Mutating a nanobody against an RraA family protein

The target was an RraA family protein from Aliarcobacter butzleri, possibly a single domain of it.

Target sequence: MVTLKLDKSNWQLLEILRDEDGEGKIVVVDNSEEFFGVVGDKLMTFAKNNNWKAIILNGYVRDIDETKNIDVGLFAIGTCPLRNFEKTESFRDVKLNFGGVTFNSGDYLYADNDGVIVSKDKLL

Starting nanobody sequence: QVQLQESGGGLVQAGGSLRLSCAASGNTSGIEEWGWYRQAPGKEREFVAGIKGSFTLYADSVKGRFTISRDNAKNTVYLQMNSLKPEDTAVYYCAAGLKGEDDAYWGQGTQVTVSS

Co-folded model of the target and the binder:
């Protein structure tokens, strides 16, 4: 997995999903539950095109009607149609803590409708 | 390209009101989202209010005092600021997001000063 800490806006997330090969990978994003949409149809399209498996977001999504048909896993708190226009600092490959789970870059994540399990070792 | 121009700033006493306007010009047909931001001296620029379609969002510090609205025929967004406090003293910036564009367009800002 790749970890990313945001501060209300999504610029480094856009760059990661657009510019990097996501094959066999997920991105875990902590936006501190800030009520701004950080993932929409454009970012989900980038994620699909670069073979990202899923996005796990401690935050909000937008463009649900457009994104529901994109075959990339998307886990979020809820929806917000508005975004923050600031280009804020963000931090990649940092330890994240949310939803009772600790996330480290390079660990393996397993998710279903009931929850998330993180492991240092590949289990499957 | 879109150009944004704020107006309506000024000096007002605490408890007073101001109405900010932001007019867009240039290729404005794709504007789908507007926001107001502010930057107080020595602080980072912060979100104040946003509007997209019928959806509005306010920073907690301004809820119940500020109202964002728009006039699509004039390509203009407004910020009605009531019950102003000295803490509202800042340069206020208008921003607009266009469909399909990542970067927002920003105005030059208008000064709002609230005296006690």
């Amino acid at each position: 997995m790749v970890t990313l800490k945001l501060d209300k806006s999504n610029w480094q997330l856009l760059e990661i999903l657009r510019d990097e090969d996501g094959e066999g990978k997920i991105v875990v994003v902590d936006n501190s539950e800030e009520f701004f949409g950080v993932v929409g149809d454009k970012l989900m399209t980038f994620a699909k095109n670069n073979n990202w498996k899923a996005i796990i977001l401690n935050g909000y999504v937008r463009d649900i009607d457009e994104t529901k048909n994109i075959d990339v896993g998307l886990f979020a708190i809820g929806t917000c149609p508005l975004r923050n226009f600031e280009k804020t600092e963000s931090f990649r490959d940092v330890k994240l803590n949310f939803g009772g789970v600790t996330f480290n870059s390079g660990d393996y994540l397993y998710a279903d409708n009931d929850g998330v399990i993180v492991s240092k070792d590949k289990l499957l | 390209q879109v150009q944004l121009q704020e107006s309506g700033g000024g000096l007002v006493q605490a408890g007073g009101s101001l109405r900010l306007s932001c007019a867009a010009s240039g290729n404005t047909s794709g504007i789908e989202e507007w926001g107001w931001y502010r930057q107080a001296p020595g602080k980072e620029r912060e979100f104040v209010a946003g509007i997209k379609g019928s959806f509005t969002l306010y920073a907690d510090s301004v809820k119940g005092r500020f109202t964002i609205s728009r006039d699509n025929a004039k390509n203009t967004v407004y910020l009605q600021m009531n019950s102003l406090k000295p803490e509202d003293t800042a340069v206020y910036y208008c921003a607009a997001g266009l469909k399909g564009e990542d970067d927002a367009y920003w105005g030059q800002g208008t000064q709002v000063t609230v005296s006690s």

Both chains are numbered sequentially, without an antibody numbering scheme. The target's site comprised the loop residues F35, F36, R62, D63 and C80 to E86, with W11, L14, K42 and F46 on helices. Initially, the binder's CDR2 residues F55 and L57 lay against target F35 and L82, framework Y37 and W106 met target F85, and CDR3 reached target W11 and K42.

All structures were predicted, and every statement about binding rests on scoring those models rather than on measurement. Each variant was made from, and compared with, the best design so far, called the parent sequence.

1. The variant with E33D, G35S, G50L and G97T was expected to be a much weaker binder. It could not be placed reliably on the target. In the parent sequence, binder E33 of CDR1 lay against target L82 and F85 and hydrogen-bonded to the target's R83 backbone, while the three glycines grazed the same loop. Shortening E33 or crowding that loop could have been responsible.

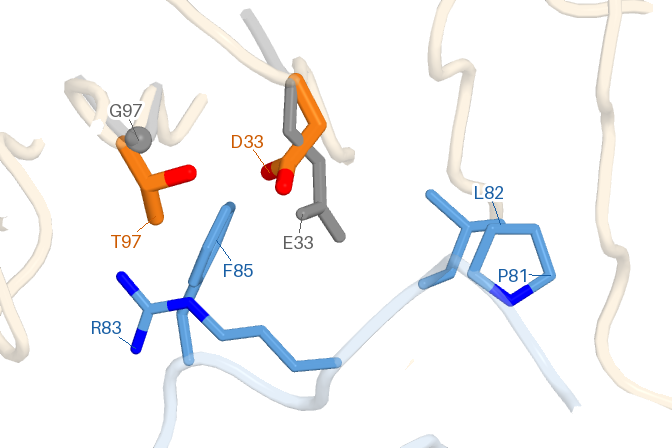
E33D and G97T, laid onto the parent's pose near target L82, R83 and F85, with old side chains gray, new ones orange and target residues blue. Throughout, dashed lines are the polar contacts of just the one model drawn; the description keeps to bonds found in a majority of the models.

2. With I51V in CDR2, predicted binding was essentially unchanged. Valine, like isoleucine, only brushed target L82, so the missing methyl group probably mattered little. The hydrogen bond from binder K52 to the target's P81 backbone disappeared without evident cost. The mutation was not kept.

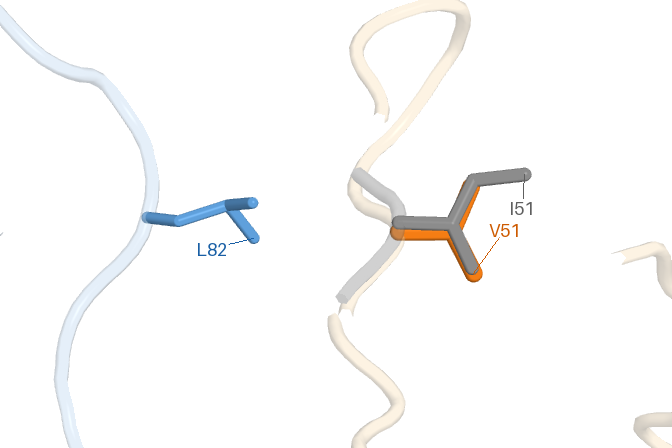
I51V beside target L82.

3. Combining G50Y, K52V, F55W and G100N reduced predicted binding sharply, and no dependable complex emerged. Binder K52 had bonded to the target's P81 backbone, and binder F55 had rested against target F35, C80, P81 and L82. Valine cannot make that side-chain bond, and larger residues at 50 and 55 may not have fitted, but the effects could not be separated.

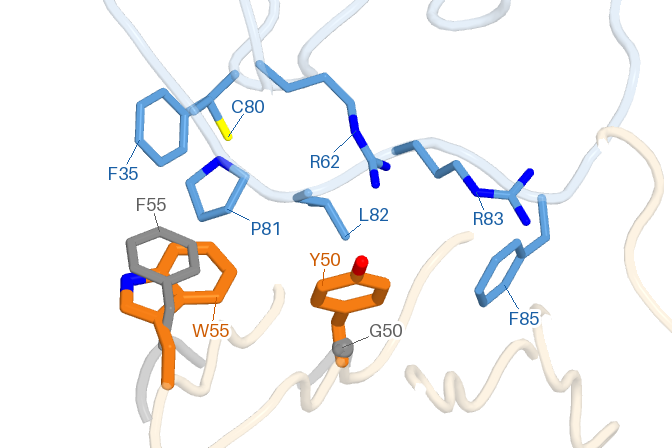
F55W and G50Y with target F35, R62, C80 to R83 and F85.

4. The predicted effect of I51L was neutral, and the parent sequence was retained. Leucine made the same marginal contact with target L82. Together with variant 2, this suggested that position 51 tolerated modest changes of aliphatic shape.

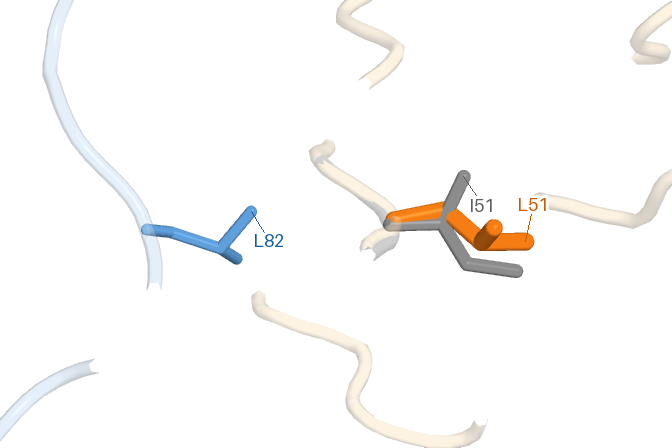
I51L next to target L82.

5. Predicted binding was far weaker with E33Q, G97L, G100Y and E101Y. The binding arrangement was too uncertain to assign new contacts. Besides neutralizing binder E33, the mutations put bulky side chains at CDR3 positions that had only skimmed target K42, R83 and F85. Replacing two glycines may also have altered the shape of CDR3.

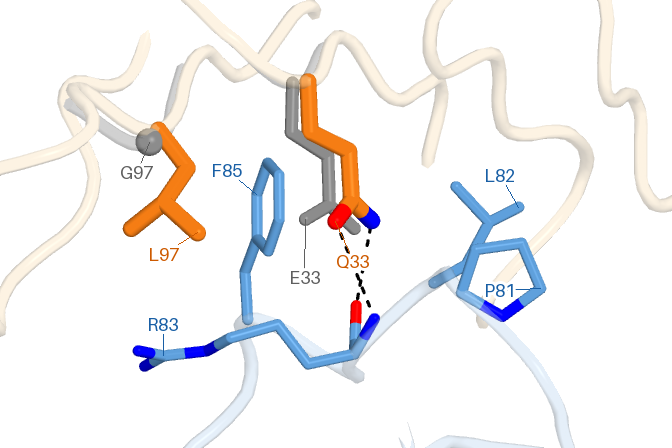
E33Q and G97L near target P81, L82, R83 and F85.

6. The variant carrying E33Y, I51E, K52R and A96G was inferior by the computed score. Binder Y33 lay along target L82, R83 and F85 but lacked glutamate's hydrogen bond to the R83 backbone. Binder R52 added a salt bridge to target D63 while approaching the like charge of target R62. Positions 51 and 96 remained peripheral. The lost bond may have contributed, as may a charge at the formerly hydrophobic position 51.

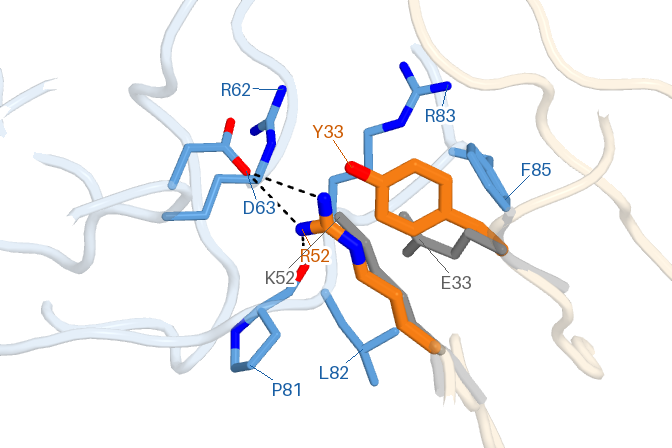
E33Y and K52R with target R62, D63, P81 to R83 and F85.

7. K52R together with A104P improved predicted binding, and this variant became the parent sequence. Binder R52 kept lysine's contacts with target P81 and L82 and again reached target D63. Binder E33 now paired with target R62, perhaps offsetting the repulsion between the arginines. In CDR3, P104 touched target W11 as well as F85, which alanine had already met. Proline's ring suits aromatic surfaces, although either mutation could have supplied the gain.

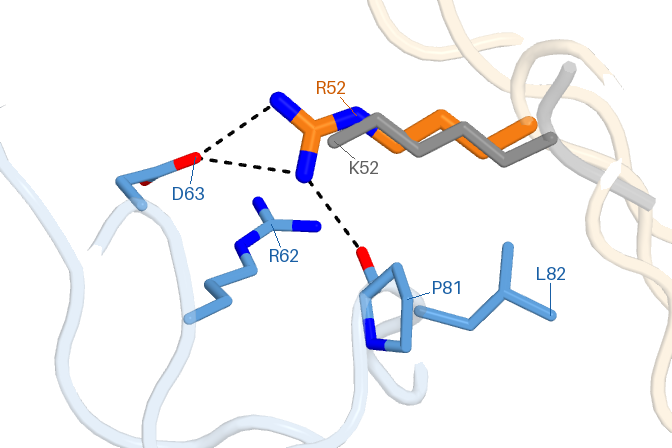
K52R among target R62, D63, P81 and L82.

8. Predicted binding was stronger with E33Q, W34T, T56P and G97E, and all four were carried forward. Where glycine had offered almost nothing, binder E97 formed salt bridges with target R62 and R83 and lay against target F85. Binder Q33 preserved the bond to the target's R83 backbone and replaced the salt bridge to R62 with a hydrogen bond. Binder T34 and P56 made no persistent contact, and the salt bridges from binder R45 and D103 to target E86 and K87, respectively, were lost. An acid between the target's arginines was a plausible source of the gain, but it was not tested alone.

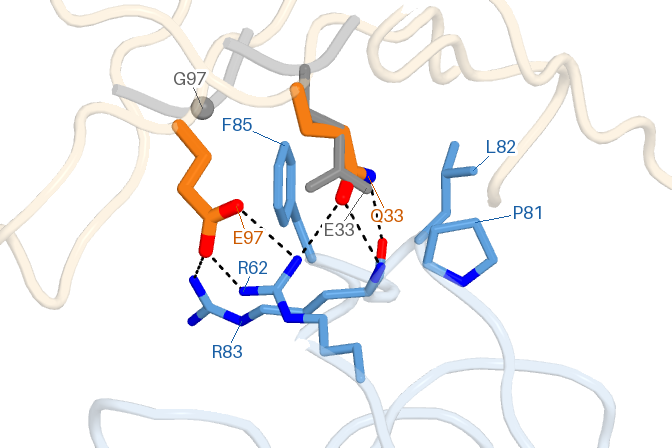
E33Q and G97E with target R62, P81 to R83 and F85.

9. G50H, R52P, D103S and P104V had a strongly negative predicted effect, leaving no credible binding mode. Proline at binder position 52 could not reproduce arginine's bonds to target D63 and P81. Histidine added bulk beside target L82, and valine replaced the ring that had met target W11 and F85. Any of these might have disrupted the fit.

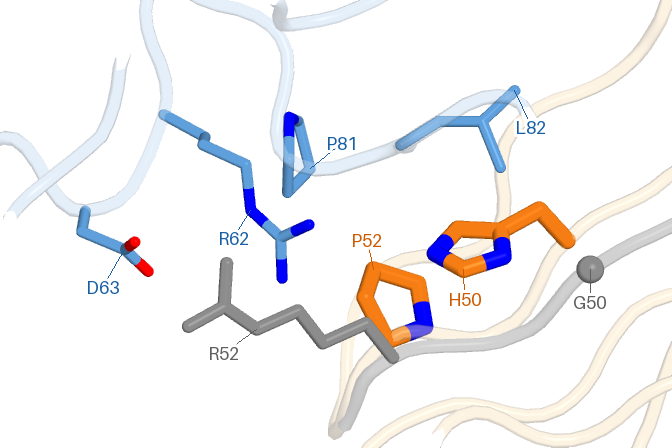
R52P and G50H near target R62, D63, P81 and L82.

10. Q33E with D102I left predicted binding about the same, and neither was kept. Binder E33 regained its salt bridge to target R62. In CDR3, D102 had touched target L14 and paired with target R18 and K42. Isoleucine exchanged those salt bridges for wider hydrophobic contact, spanning target W11, L14 and F46, while its backbone still bonded to target R83. The changes may have balanced, or each may have mattered little.

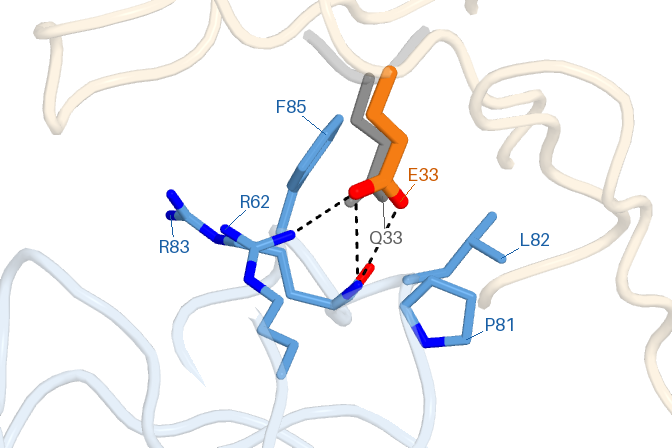
Q33E with target R62, P81 to R83 and F85.

11. The single reversion R52K reduced predicted binding, so arginine stayed. Lysine retained the same contacts, including the salt bridge to target D63, although binder Q33 lost its hydrogen bond to target R62. Arginine's broader charged group may have fitted better, but the contacts did not fully explain the difference.

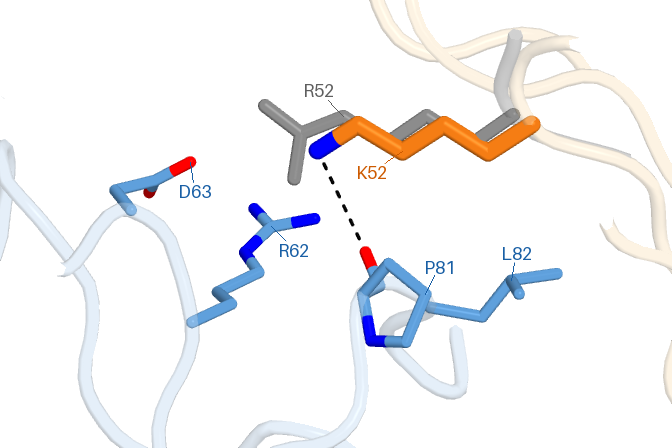
R52K among target R62, D63, P81 and L82.

12. D102T was superior by the computed score and gave the new parent sequence. Threonine surrendered aspartate's salt bridges to target R18 and K42, kept the contact with target L14 and the backbone bond to target R83, and added contact with target F46. Binder E97 picked up a salt bridge to target K42. A small, uncharged side chain with a methyl group apparently suited this partly hydrophobic patch, though variant 10 gave no sign that more hydrophobic bulk would help.

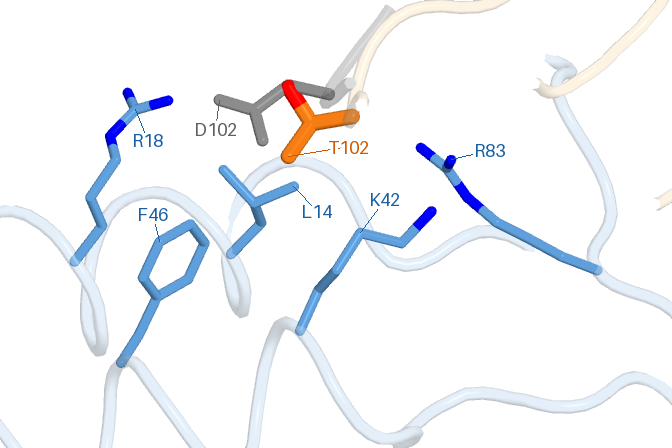
D102T with target L14, R18, K42, F46 and R83.

13. With Q33M and E97W, predicted binding was greatly reduced and the nanobody's position became uncertain. Binder Q33 had hydrogen-bonded to target R62 and R83, while binder E97 had paired with target K42, R62 and R83. Neither replacement could supply equivalent polar interactions, which probably left this basic patch poorly matched.

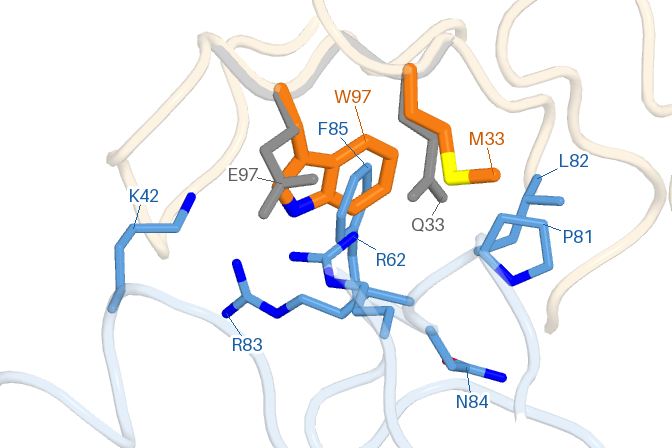
Q33M and E97W, laid onto the parent's pose near target K42, R62 and P81 to F85.

14. The combination of E32D, Q33W, E97W and P104V was expected to bind much more weakly. No trustworthy complex was obtained. Binder E32 had only grazed target K42, but the other mutations removed the polar pair at 33 and 97 and the proline beside target W11. Charge loss and crowding by the tryptophans were both plausible causes.

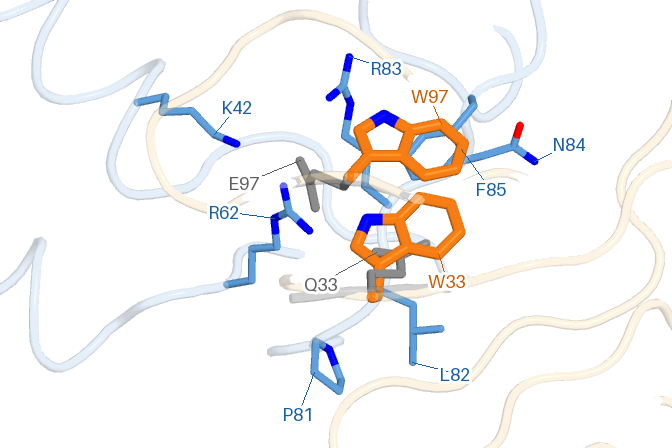
Q33W and E97W, laid onto the parent's pose near target K42, R62 and P81 to F85.

15. F55I, L57F, E97D and E101D made predicted binding far weaker. Binder I55 lost phenylalanine's contacts with target F35, P81 and L82. Binder F57 covered those residues and C80 instead, but left target F36. Binder D97 still touched target F85 yet formed no salt bridges, whereas D101 preserved the backbone bond to target K42. Both the rearranged hydrophobic contacts and the shorter acid at 97 may have been costly.

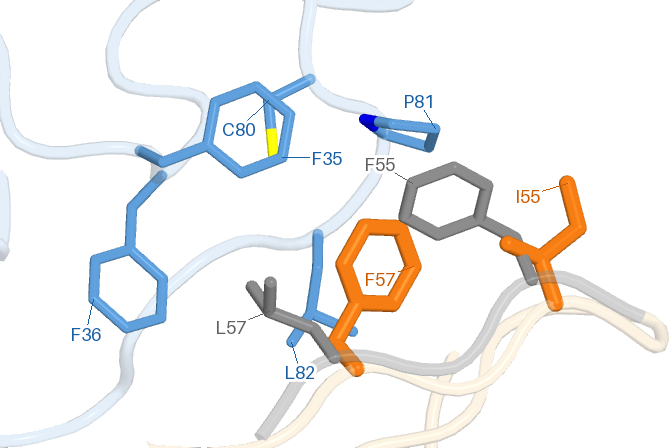
L57F and F55I against target F35, F36 and C80 to L82.

16. Predicted binding was effectively unchanged by A95Y in CDR3, which was not adopted. Tyrosine met target F85 just as alanine had, so the added ring was accommodated without evident benefit. Binder D103 gained contact with target W11, and binder Q33 lost its hydrogen bond to target R62. That bond's loss was therefore unlikely to explain variant 11 by itself.

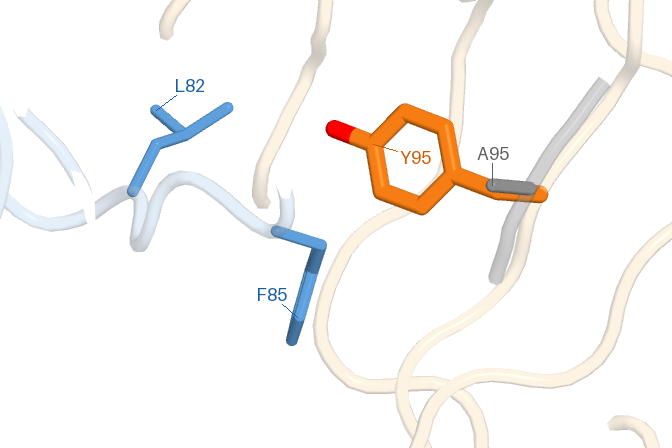
A95Y beside target L82 and F85.

17. The variant with G50L, I51L, L57Y and A96L was markedly inferior by the computed score. Binder L50 gained contact with target F36 and L82, Y57 kept leucine's partners, and L51 and L96 made no lasting contact. However, binder Q33 no longer rested against target R83 and F85, and binder R52 left target L82. Since I51L alone was neutral, the added bulk elsewhere may have displaced these neighbors.

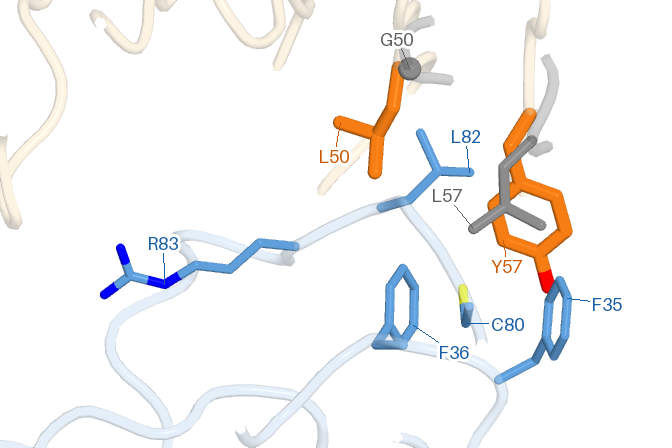
L57Y and G50L with target F35, F36, C80, L82 and R83.

18. The predicted effect of G50D, A96R, E97D and T102S was strongly negative. Binder D50 put a charge against the hydrophobic target L82, while R96 hardly reached target F85. Binder D97 kept the salt bridges to target R62 and R83 but not K42. Binder S102 hydrogen-bonded to target K42 but lacked threonine's contacts with target L14 and F46. Poorer hydrophobic matching was a reasonable inference, though no single mutation could be blamed.

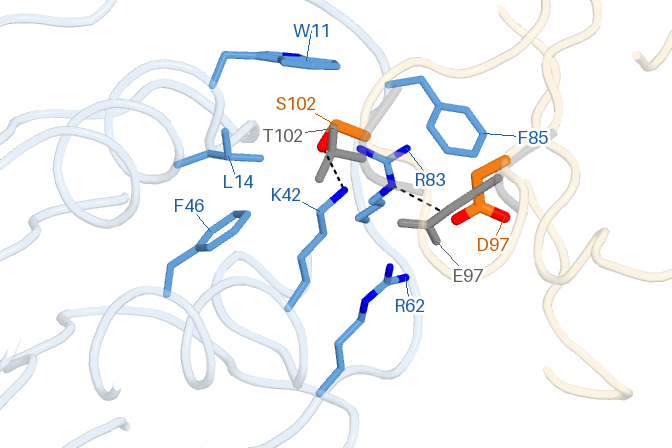
E97D and T102S with target W11, L14, K42, F46, R62, R83 and F85.

The best design was variant 12, carrying E33Q, W34T, K52R, T56P, G97E, D102T and A104P. Its interface was modelled with confidence, and its predicted binding was far stronger than that of the starting nanobody.

Final sequence: QVQLQESGGGLVQAGGSLRLSCAASGNTSGIEQTGWYRQAPGKEREFVAGIRGSFPLYADSVKGRFTISRDNAKNTVYLQMNSLKPEDTAVYYCAAELKGETDPYWGQGTQVTVSS

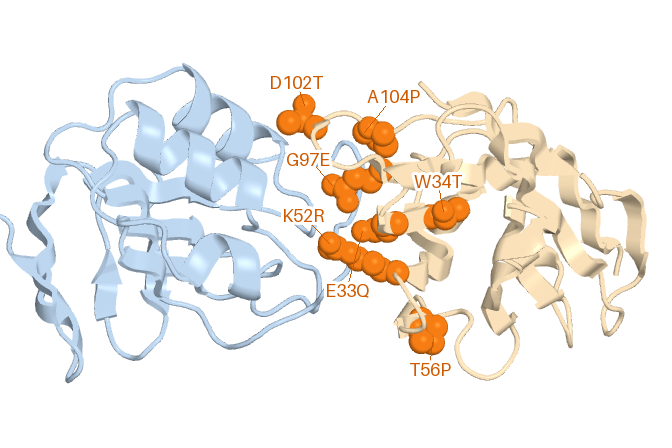
The final complex, with the target pale blue, the binder pale orange and side chains that differ from the start as orange spheres.

The predictions favored hydrophobic cover for the target's loops: binder F47, F55 and L57 over the surface formed by target F35, F36, P81 and L82, and binder Y37, A95, P104 and W106 around target F85. At the charged patch, they favored glutamate at binder position 97, long enough to reach target K42, R62 and R83, and glutamine or glutamate at 33 to bond with the target's R83 backbone. Single mutations supported arginine over lysine at 52, facing target D63, and threonine over aspartate at 102, facing target L14 and F46.

The predictions argued against replacing binder G50, exchanging F55, shortening E97, or putting bulky hydrophobic residues at 33 and 97, although these warnings all came from variants with several mutations. Conservative changes at 51 and a larger ring at 95 offered no predicted gain.